The target is a DNA-binding transcriptional regulator of the PadR family from Acidobacteriota, possibly a single domain of it.

Target sequence: MSDEVKLSHTAAMILQAVNIGYLYGFSVMELTGLPSGTVYPALRRLERDGLIRSQWEKQSLADEELRPPRKYYKLTRTGERAIVVVLKRYPLLAKLTPASEESLSKELPA

The site on the target combines helical residues (F26, E30, S36, G37, Y40, P41, R44), strand residues (W56, K71, Y73) and a loop running from L66 to R70. The binder is a 77-residue miniprotein that meets it with two helices.

Starting sequence: DEDEEEKKLYKKYFKKYKKKFKKIYEKELKEKLEELKKNGGDDKSEKIKELIKAVYDQFWERVNDKTYLEIKKAKRQ

Backbone model:
């Protein structure tokens, strides 16, 4: 049961980044140190596989922030179950935390 | 699991659409930066950083979406 989720270490890092509140592709890049050509395709594959889902920010939020809307990601219920297996397989990913809780709360939309 | 052929196709179309969308990205960034300066952005360091991140994400999301559409067409689901 616990070995049914087969994610590469790279995909596991990205899934964990989303799990702990890094909801944008750029934020995942900053946390993991991985390049755009790795992060963005992996996010799409995770979404294709049903582990995350994406949504564009509302235009009203983007206008208020004086920037364009961003696509953000959240774990699905399947992704939440997968992260349990991921952290058993790669325990050091549990230590992947932001330097500040303010940064984390700023990236958690409604 | 990715195979070697999909990686080659991804690299090809990602590079193509990166080049194709670069001009749009640069124009969008320039326009948004001018708007930010016009609003008297004395807190501009943080606002500029957030703007760059947002434009960067939009650029790569567009490139990535187009790339995967082309791969899907080439592989014939």
């Amino acid at each position: 049961m616990s070995d049914e989720v087969k994610l590469s270490h790279t995909a596991a890092m990205i899934l964990q980044a989303v799990n702990i509140g890094y909801l944008y592709g750029f934020s995942v890049m900053e946390l993991t140190g991985l390049p755009s050509g790795t992060v963005y395709p992996a996010l799409r594959r995770l979404e294709r596989d049903g582990l995350i889902r994406s949504q564009w920010e509302k235009q009203s939020l983007a206008d208020e922030e004086l920037r364009p809307p961003r696509k953000y990601y959240k774990l699905t219920r399947t992704g939440e179950r997968a992260i349990v297996v991921v952290l058993k397989r790669y325990p050091l990913l549990a230590k992947l935390t932001p330097a500040s809780e303010e940064s984390l709360s700023k990236e958690l939309p409604a | 699991d990715e195979d070697e052929e999909e990686k080659k196709l991804y690299k090809k179309y990602f590079k193509k659409y990166k080049k194709k969308f670069k001009k749009i990205y640069e124009k969008e960034l320039k326009e948004k930066l001018e708007e930010l300066k016009k609003n008297g952005g004395d807190d501009k360091s943080e606002k500029i950083k957030e703007l760059i991140k947002a434009v960067y994400d939009q650029f790569w999301e567009r490139v990535n979406d187009k790339t995967y559409l082309e791969i899907k067409k080439a592989k014939r689901q």

All structures and effects on binding described here are computed, not measured. Each round alters the best design so far, called the incumbent.

In round 1, the variant with K32R in helix 1 and N64D in helix 2 is predicted to bind more tightly than the starting design, and becomes the incumbent. R32 rests against target P68, whereas the lysine has no steady partner. D64 stays against target Y40 and trades a hydrogen bond to its backbone for a salt bridge with target R44. Either new contact could account for the gain.

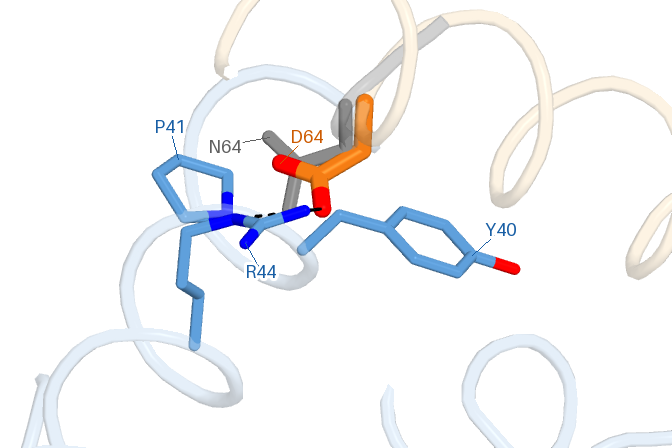
N64D beside target Y40, P41 and R44, with the old side chain gray, the new one orange and target residues blue. Throughout, dashed lines are the polar contacts of just the one model drawn; the text follows the consensus of the predictions, so the two can differ.

Round 2 brings E46V and E61R, both in helix 2. Predicted affinity drops sharply, and the binder cannot be placed reliably. Binder E46 has no steady contact, but E61 forms a salt bridge with target K71 and a hydrogen bond with target Y73. Arginine there would plausibly repel the lysine.

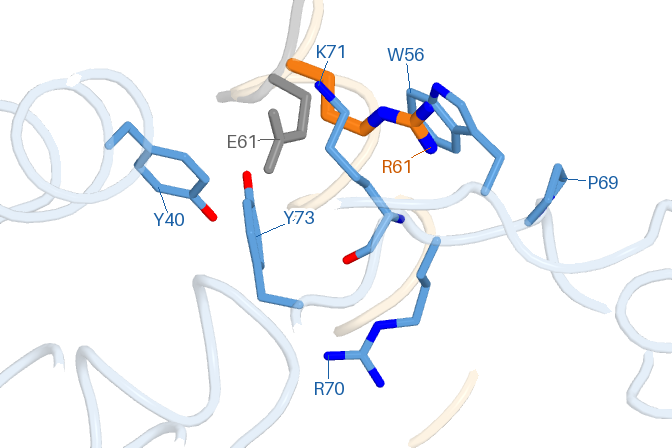
E61R overlaid on the incumbent's pose, near target Y40, W56, K71 and Y73.

With A54M and D64Q in round 3, the complex is expected to form far less readily. M54 meets the same target loop residues as alanine (R67, P68, R70) and may crowd them. Q64 touches target Y40 and R44 but lacks the charge for a salt bridge. Binder R32 also leaves target P68.

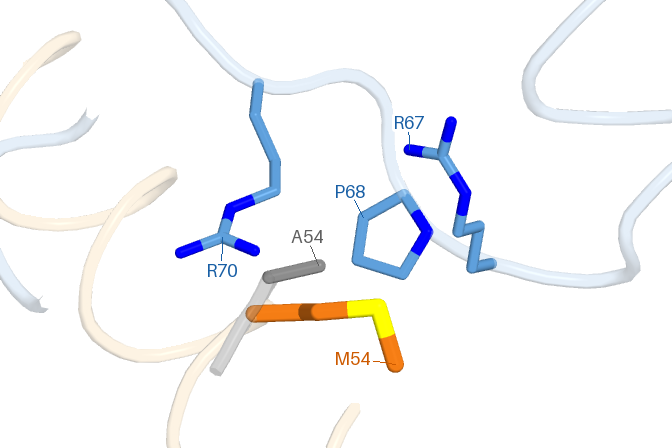
A54M against target R67, P68 and R70.

In round 4, Y56F and D57L make the modelled binder hold far less tightly. Either ring at position 56 lies against target F26. Binder D57, however, hydrogen-bonds to target Y40 and the F26 backbone and pairs with target R70. Leucine finds other contacts, including target Y24, but can make none of these polar bonds, which probably explains the loss.

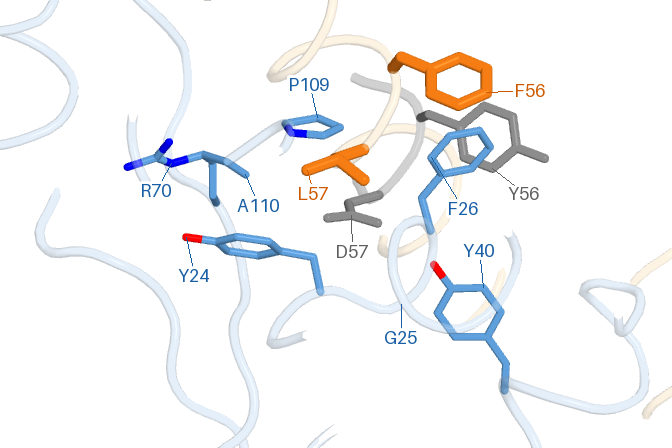
D57L and Y56F among target Y24, F26, Y40 and R70.

Engagement of the round 5 variant, F14P with Q58E, is predicted to fade greatly, and no dependable pose emerges. Proline removes a ring lying on target S36 and G37 and may distort helix 1. Binder Q58 hydrogen-bonds to the backbone of target P69, a donor role that charged glutamate cannot fill.

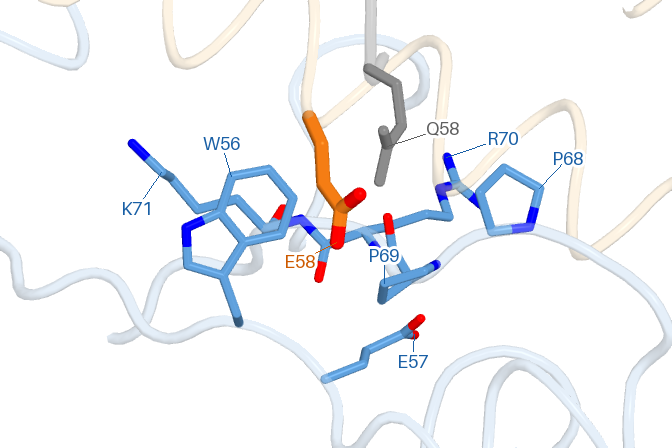
Q58E overlaid on the incumbent's pose, near target W56, P68 and P69.

According to the model, L51Y and D57V in round 6 greatly diminish binding. Y51 keeps the contact with target R67 and adds P68, while binder R32 and L36 lose their hold on that loop. V57 touches target Y24, F26 and R70 without any of aspartate's polar bonds, again suggesting that packing is a poor substitute here.

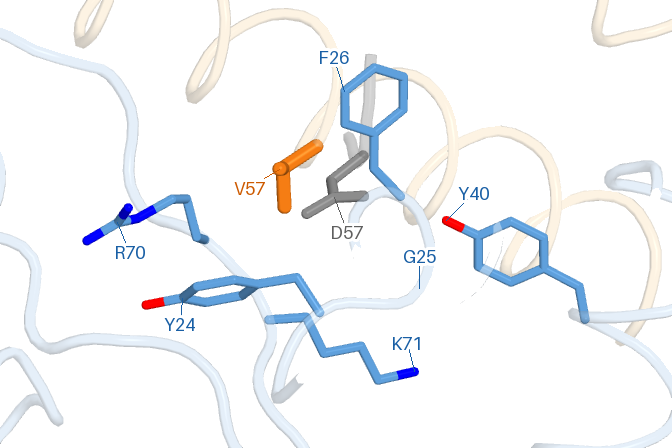
D57V among target Y24, F26, Y40 and R70.

The round 7 variant, E50I with Y56H, is predicted to bind far less tightly, and its position on the target is uncertain. Isoleucine cannot keep the salt bridge from binder E50 to target R70, and histidine offers target F26 a smaller, more polar ring. Either could be responsible.

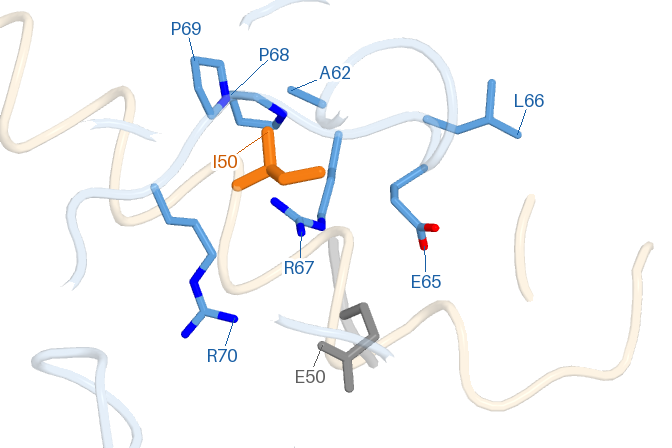
E50I overlaid on the incumbent's pose, beside the target loop from L66 to R70.

Consider D57W and D64W in round 8. Computed affinity falls steeply, with no trustworthy placement. The changes remove the binder carboxylates that pair with target R70 and R44, and two bulky indoles may not fit where short side chains sit.

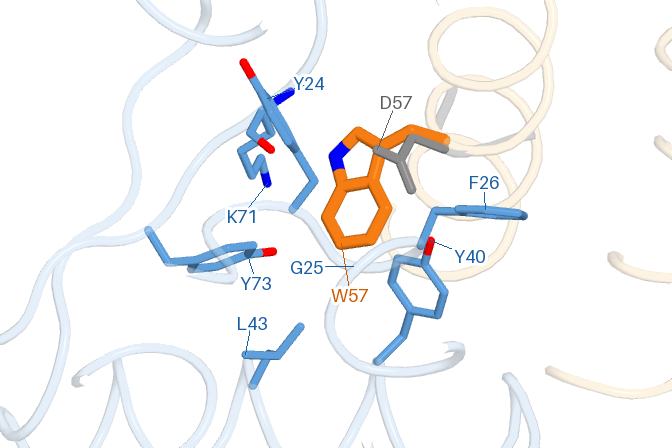
D57W overlaid on the incumbent's pose, near target Y24, F26, Y40 and Y73.

If the binder takes N39K and K72Q, as in round 9, the complex is expected to form more readily, and both changes are carried forward. K39 in helix 1 reaches target L66, presumably through its longer aliphatic stem, where asparagine has no steady contact. Position 72 has no lasting partner before or after. Binder K53 also gains a salt bridge with target E30, so the benefit may be partly indirect.

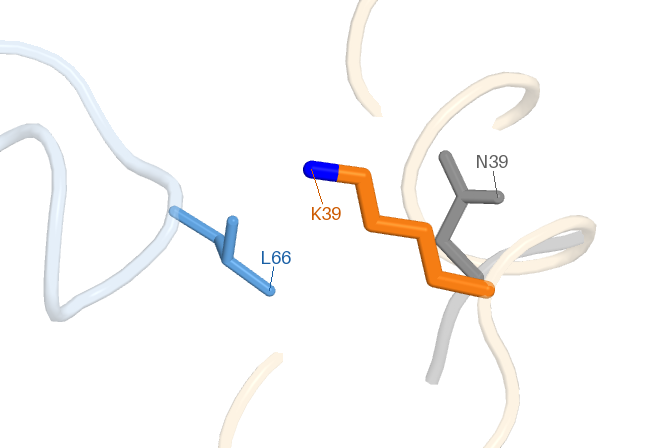
N39K beside target L66.

In round 10, Y10F and D57H greatly loosen the binder's predicted hold and leave its pose unresolved. Binder Y10 lies against target G37 and P41, and phenylalanine preserves its ring. Histidine at 57 is the likelier cause, putting a larger, mostly neutral group in place of the carboxylate facing target R70.

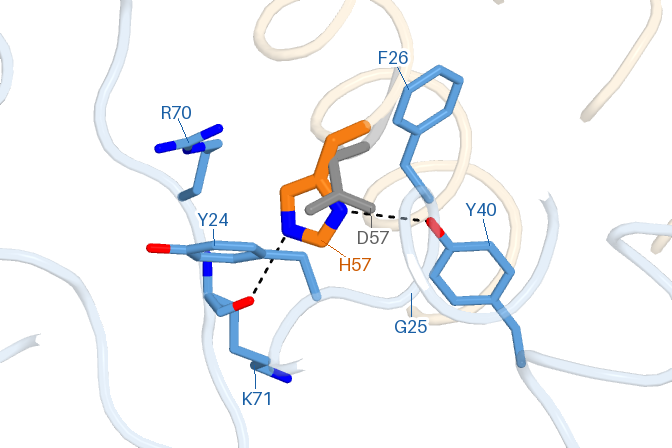
D57H among target Y24, F26, Y40 and R70.

With F14M and K53L in round 11, modelled engagement weakens. Binder F14 covers target S36 and G37, whereas methionine only grazes G37. L53 still leans on target F26 but gives up the salt bridge to E30. Both a flat packing surface and a charge pair are lost, and either may matter.

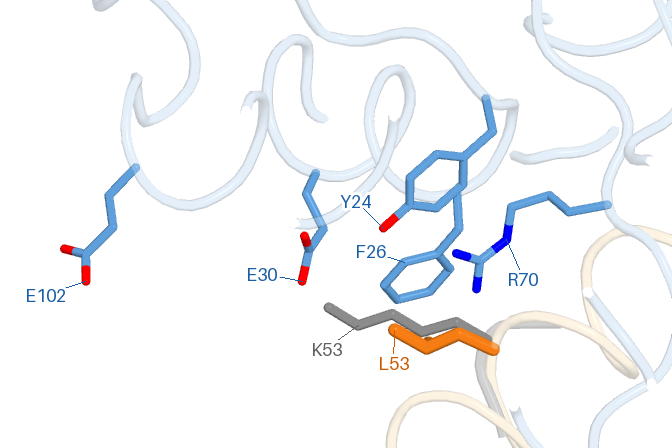
K53L near target F26, E30 and R70.

The model indicates that R32E and Q58M in round 12 strongly diminish binding, and it yields no reliable pose. Both original side chains touch target P68. Glutamate shortens the reach of position 32 and reverses its charge, while methionine cannot supply glutamine's hydrogen bond to the target P69 backbone.

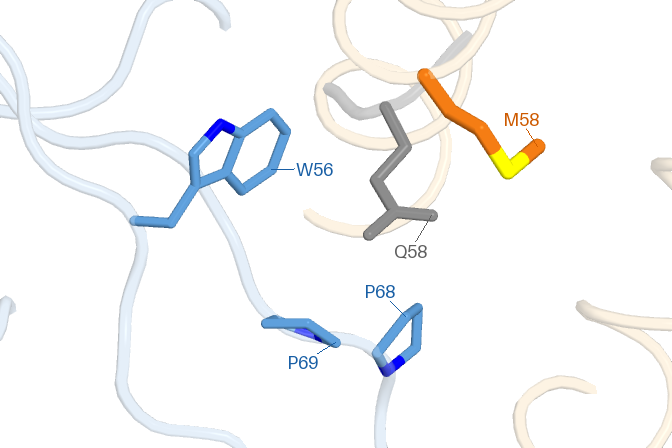
Q58M overlaid on the incumbent's pose, near target W56, P68 and P69.

In round 13, the Q58R and D64F variant is predicted to bind much less tightly. R58 contacts target W56 and P68 but lacks the bond to P69. F64 spreads over target S36, G37, Y40 and P41, with no salt bridge to R44. The binder shifts and its F14 loses target S36 and G37, perhaps displaced by the new ring.

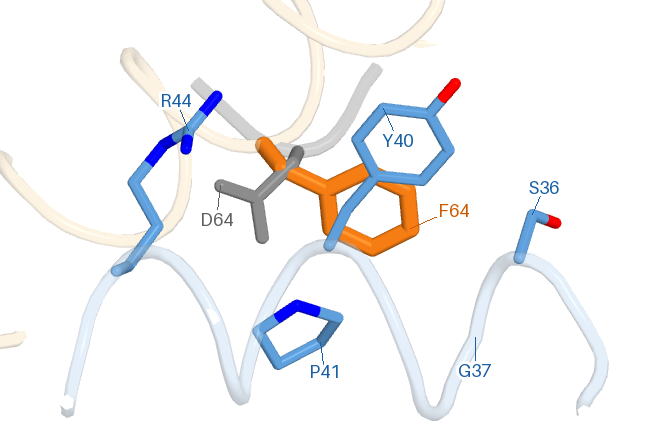
D64F among target S36, G37, Y40, P41 and R44.

Round 14 introduces E35L and E61I. Predicted affinity rises, and the variant becomes the incumbent. I61 gives up the salt bridge to target K71 and the hydrogen bond to Y73, and nestles against target Y40, W56 and K71. Two aromatic rings and a lysine stem plausibly suit a hydrophobic side chain. Position 35 in helix 1 makes no steady contact in either form, although leucine could help by stabilizing the binder.

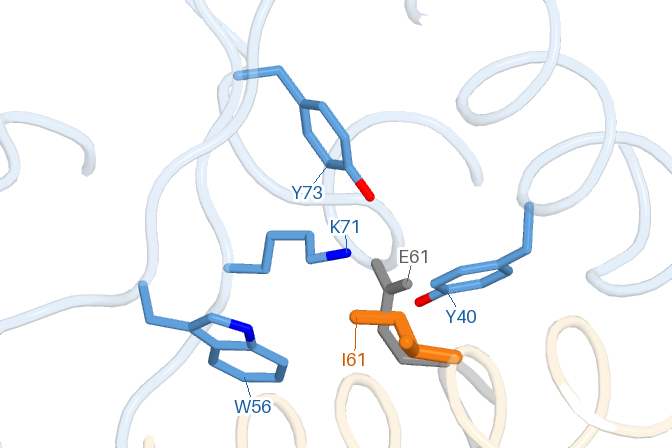
E61I among target Y40, W56, K71 and Y73.

Given Q58L and D64N in round 15, the complex is expected to form much less readily. L58 retains the packing against target W56 and P68 but not the bond to the P69 backbone. N64 recovers its bond to the target Y40 backbone and loses R44. Binder D65 pairs with that arginine instead, apparently without making up for the two changes.

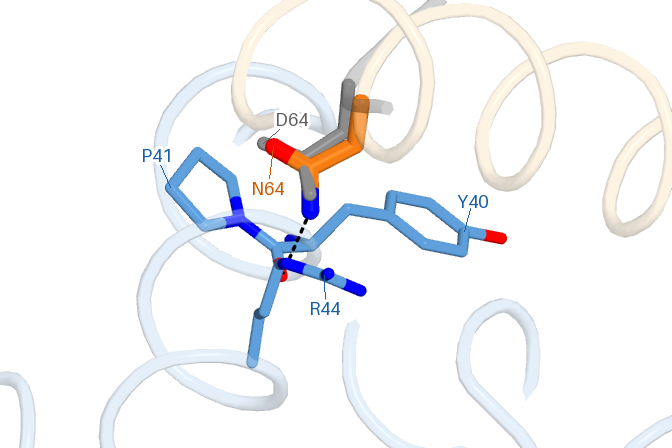
D64N beside target Y40, P41 and R44.

In round 16, E50Q and K53R leave the modelled binder holding about as before, so the incumbent stays. Q50 hydrogen-bonds to target R70 in place of a salt bridge, and R53 keeps lysine's contacts with target F26 and E30. Binder D57 loses its bonds to target R70 and the F26 backbone but gains one to the K71 backbone, suggesting that this polar network can rearrange.

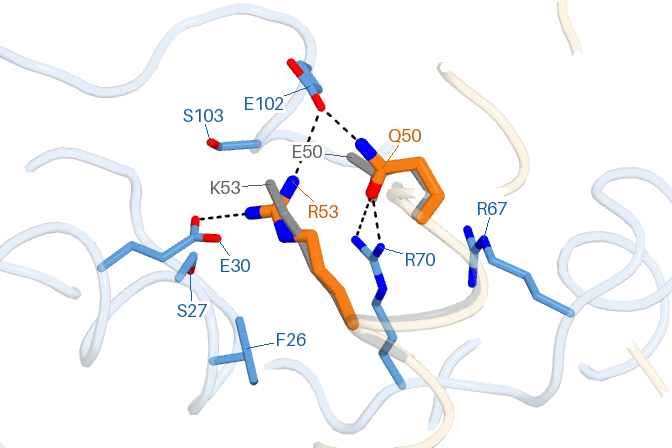
K53R and E50Q near target F26, E30 and R70.

Predicted engagement declines with E28G and D64V in round 17. Binder E28 only brushes target P68, and glycine loses that touch and may loosen helix 1. V64 sits against target Y40, P41 and R44 but carries no charge, and binder D65 again takes over the salt bridge to R44.

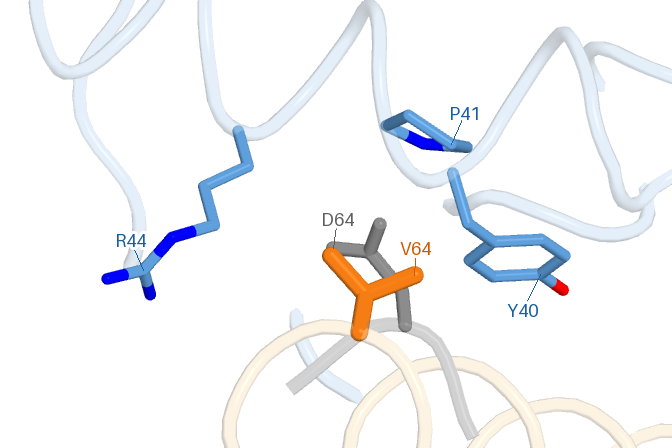
D64V beside target Y40, P41 and R44.

The best design overall comes from round 14 and carries K32R, E35L, N39K, E61I, N64D and K72Q. It is predicted to bind far better than the starting design, with a confidently modelled interface.

Final sequence: DEDEEEKKLYKKYFKKYKKKFKKIYEKELKERLELLKKKGGDDKSEKIKELIKAVYDQFWIRVDDKTYLEIQKAKRQ

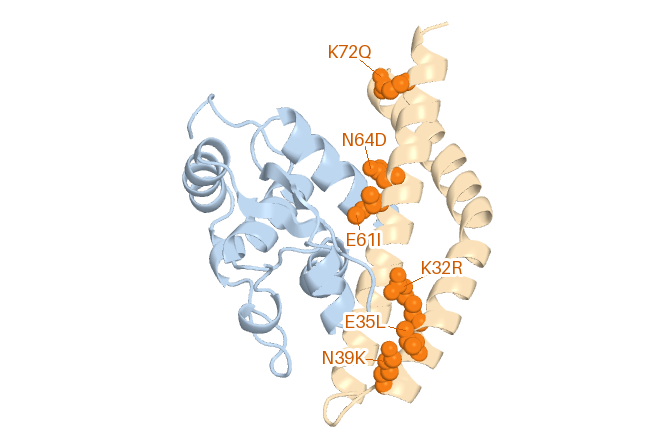
The final complex, with the target pale blue, the binder pale orange and side chains that differ from the start as orange spheres.

The predictions favor a binder whose second helix carries most of the interface, although every round pairs two changes, so preferences at single positions are inferences. The most consistent are aspartate at 57, facing target F26, Y40 and R70; glutamine at 58, bonding to the target P69 backbone; and aspartate at 64, pairing with target R44. Every variant that replaces one of these fares worse.

Around them, the predictions favor isoleucine at 61 against target Y40, W56 and K71, a small residue at 54, a polar partner for target R70 at 50, and lysine or arginine at 53 for target E30. Binder Y56 and W60 supply aromatic packing on target F26 and Y40, though W60 is never varied. From helix 1, Y10 and F14 cover the surface around target G37, and R32 reaches target P68. The contact of binder K39 with target L66 does not persist in the final model, so its role is less certain. The predictions disfavor hydrophobic or bulky replacements at 57, 58 and 64, a positive charge at 61, and proline or glycine at the helix 1 positions tried.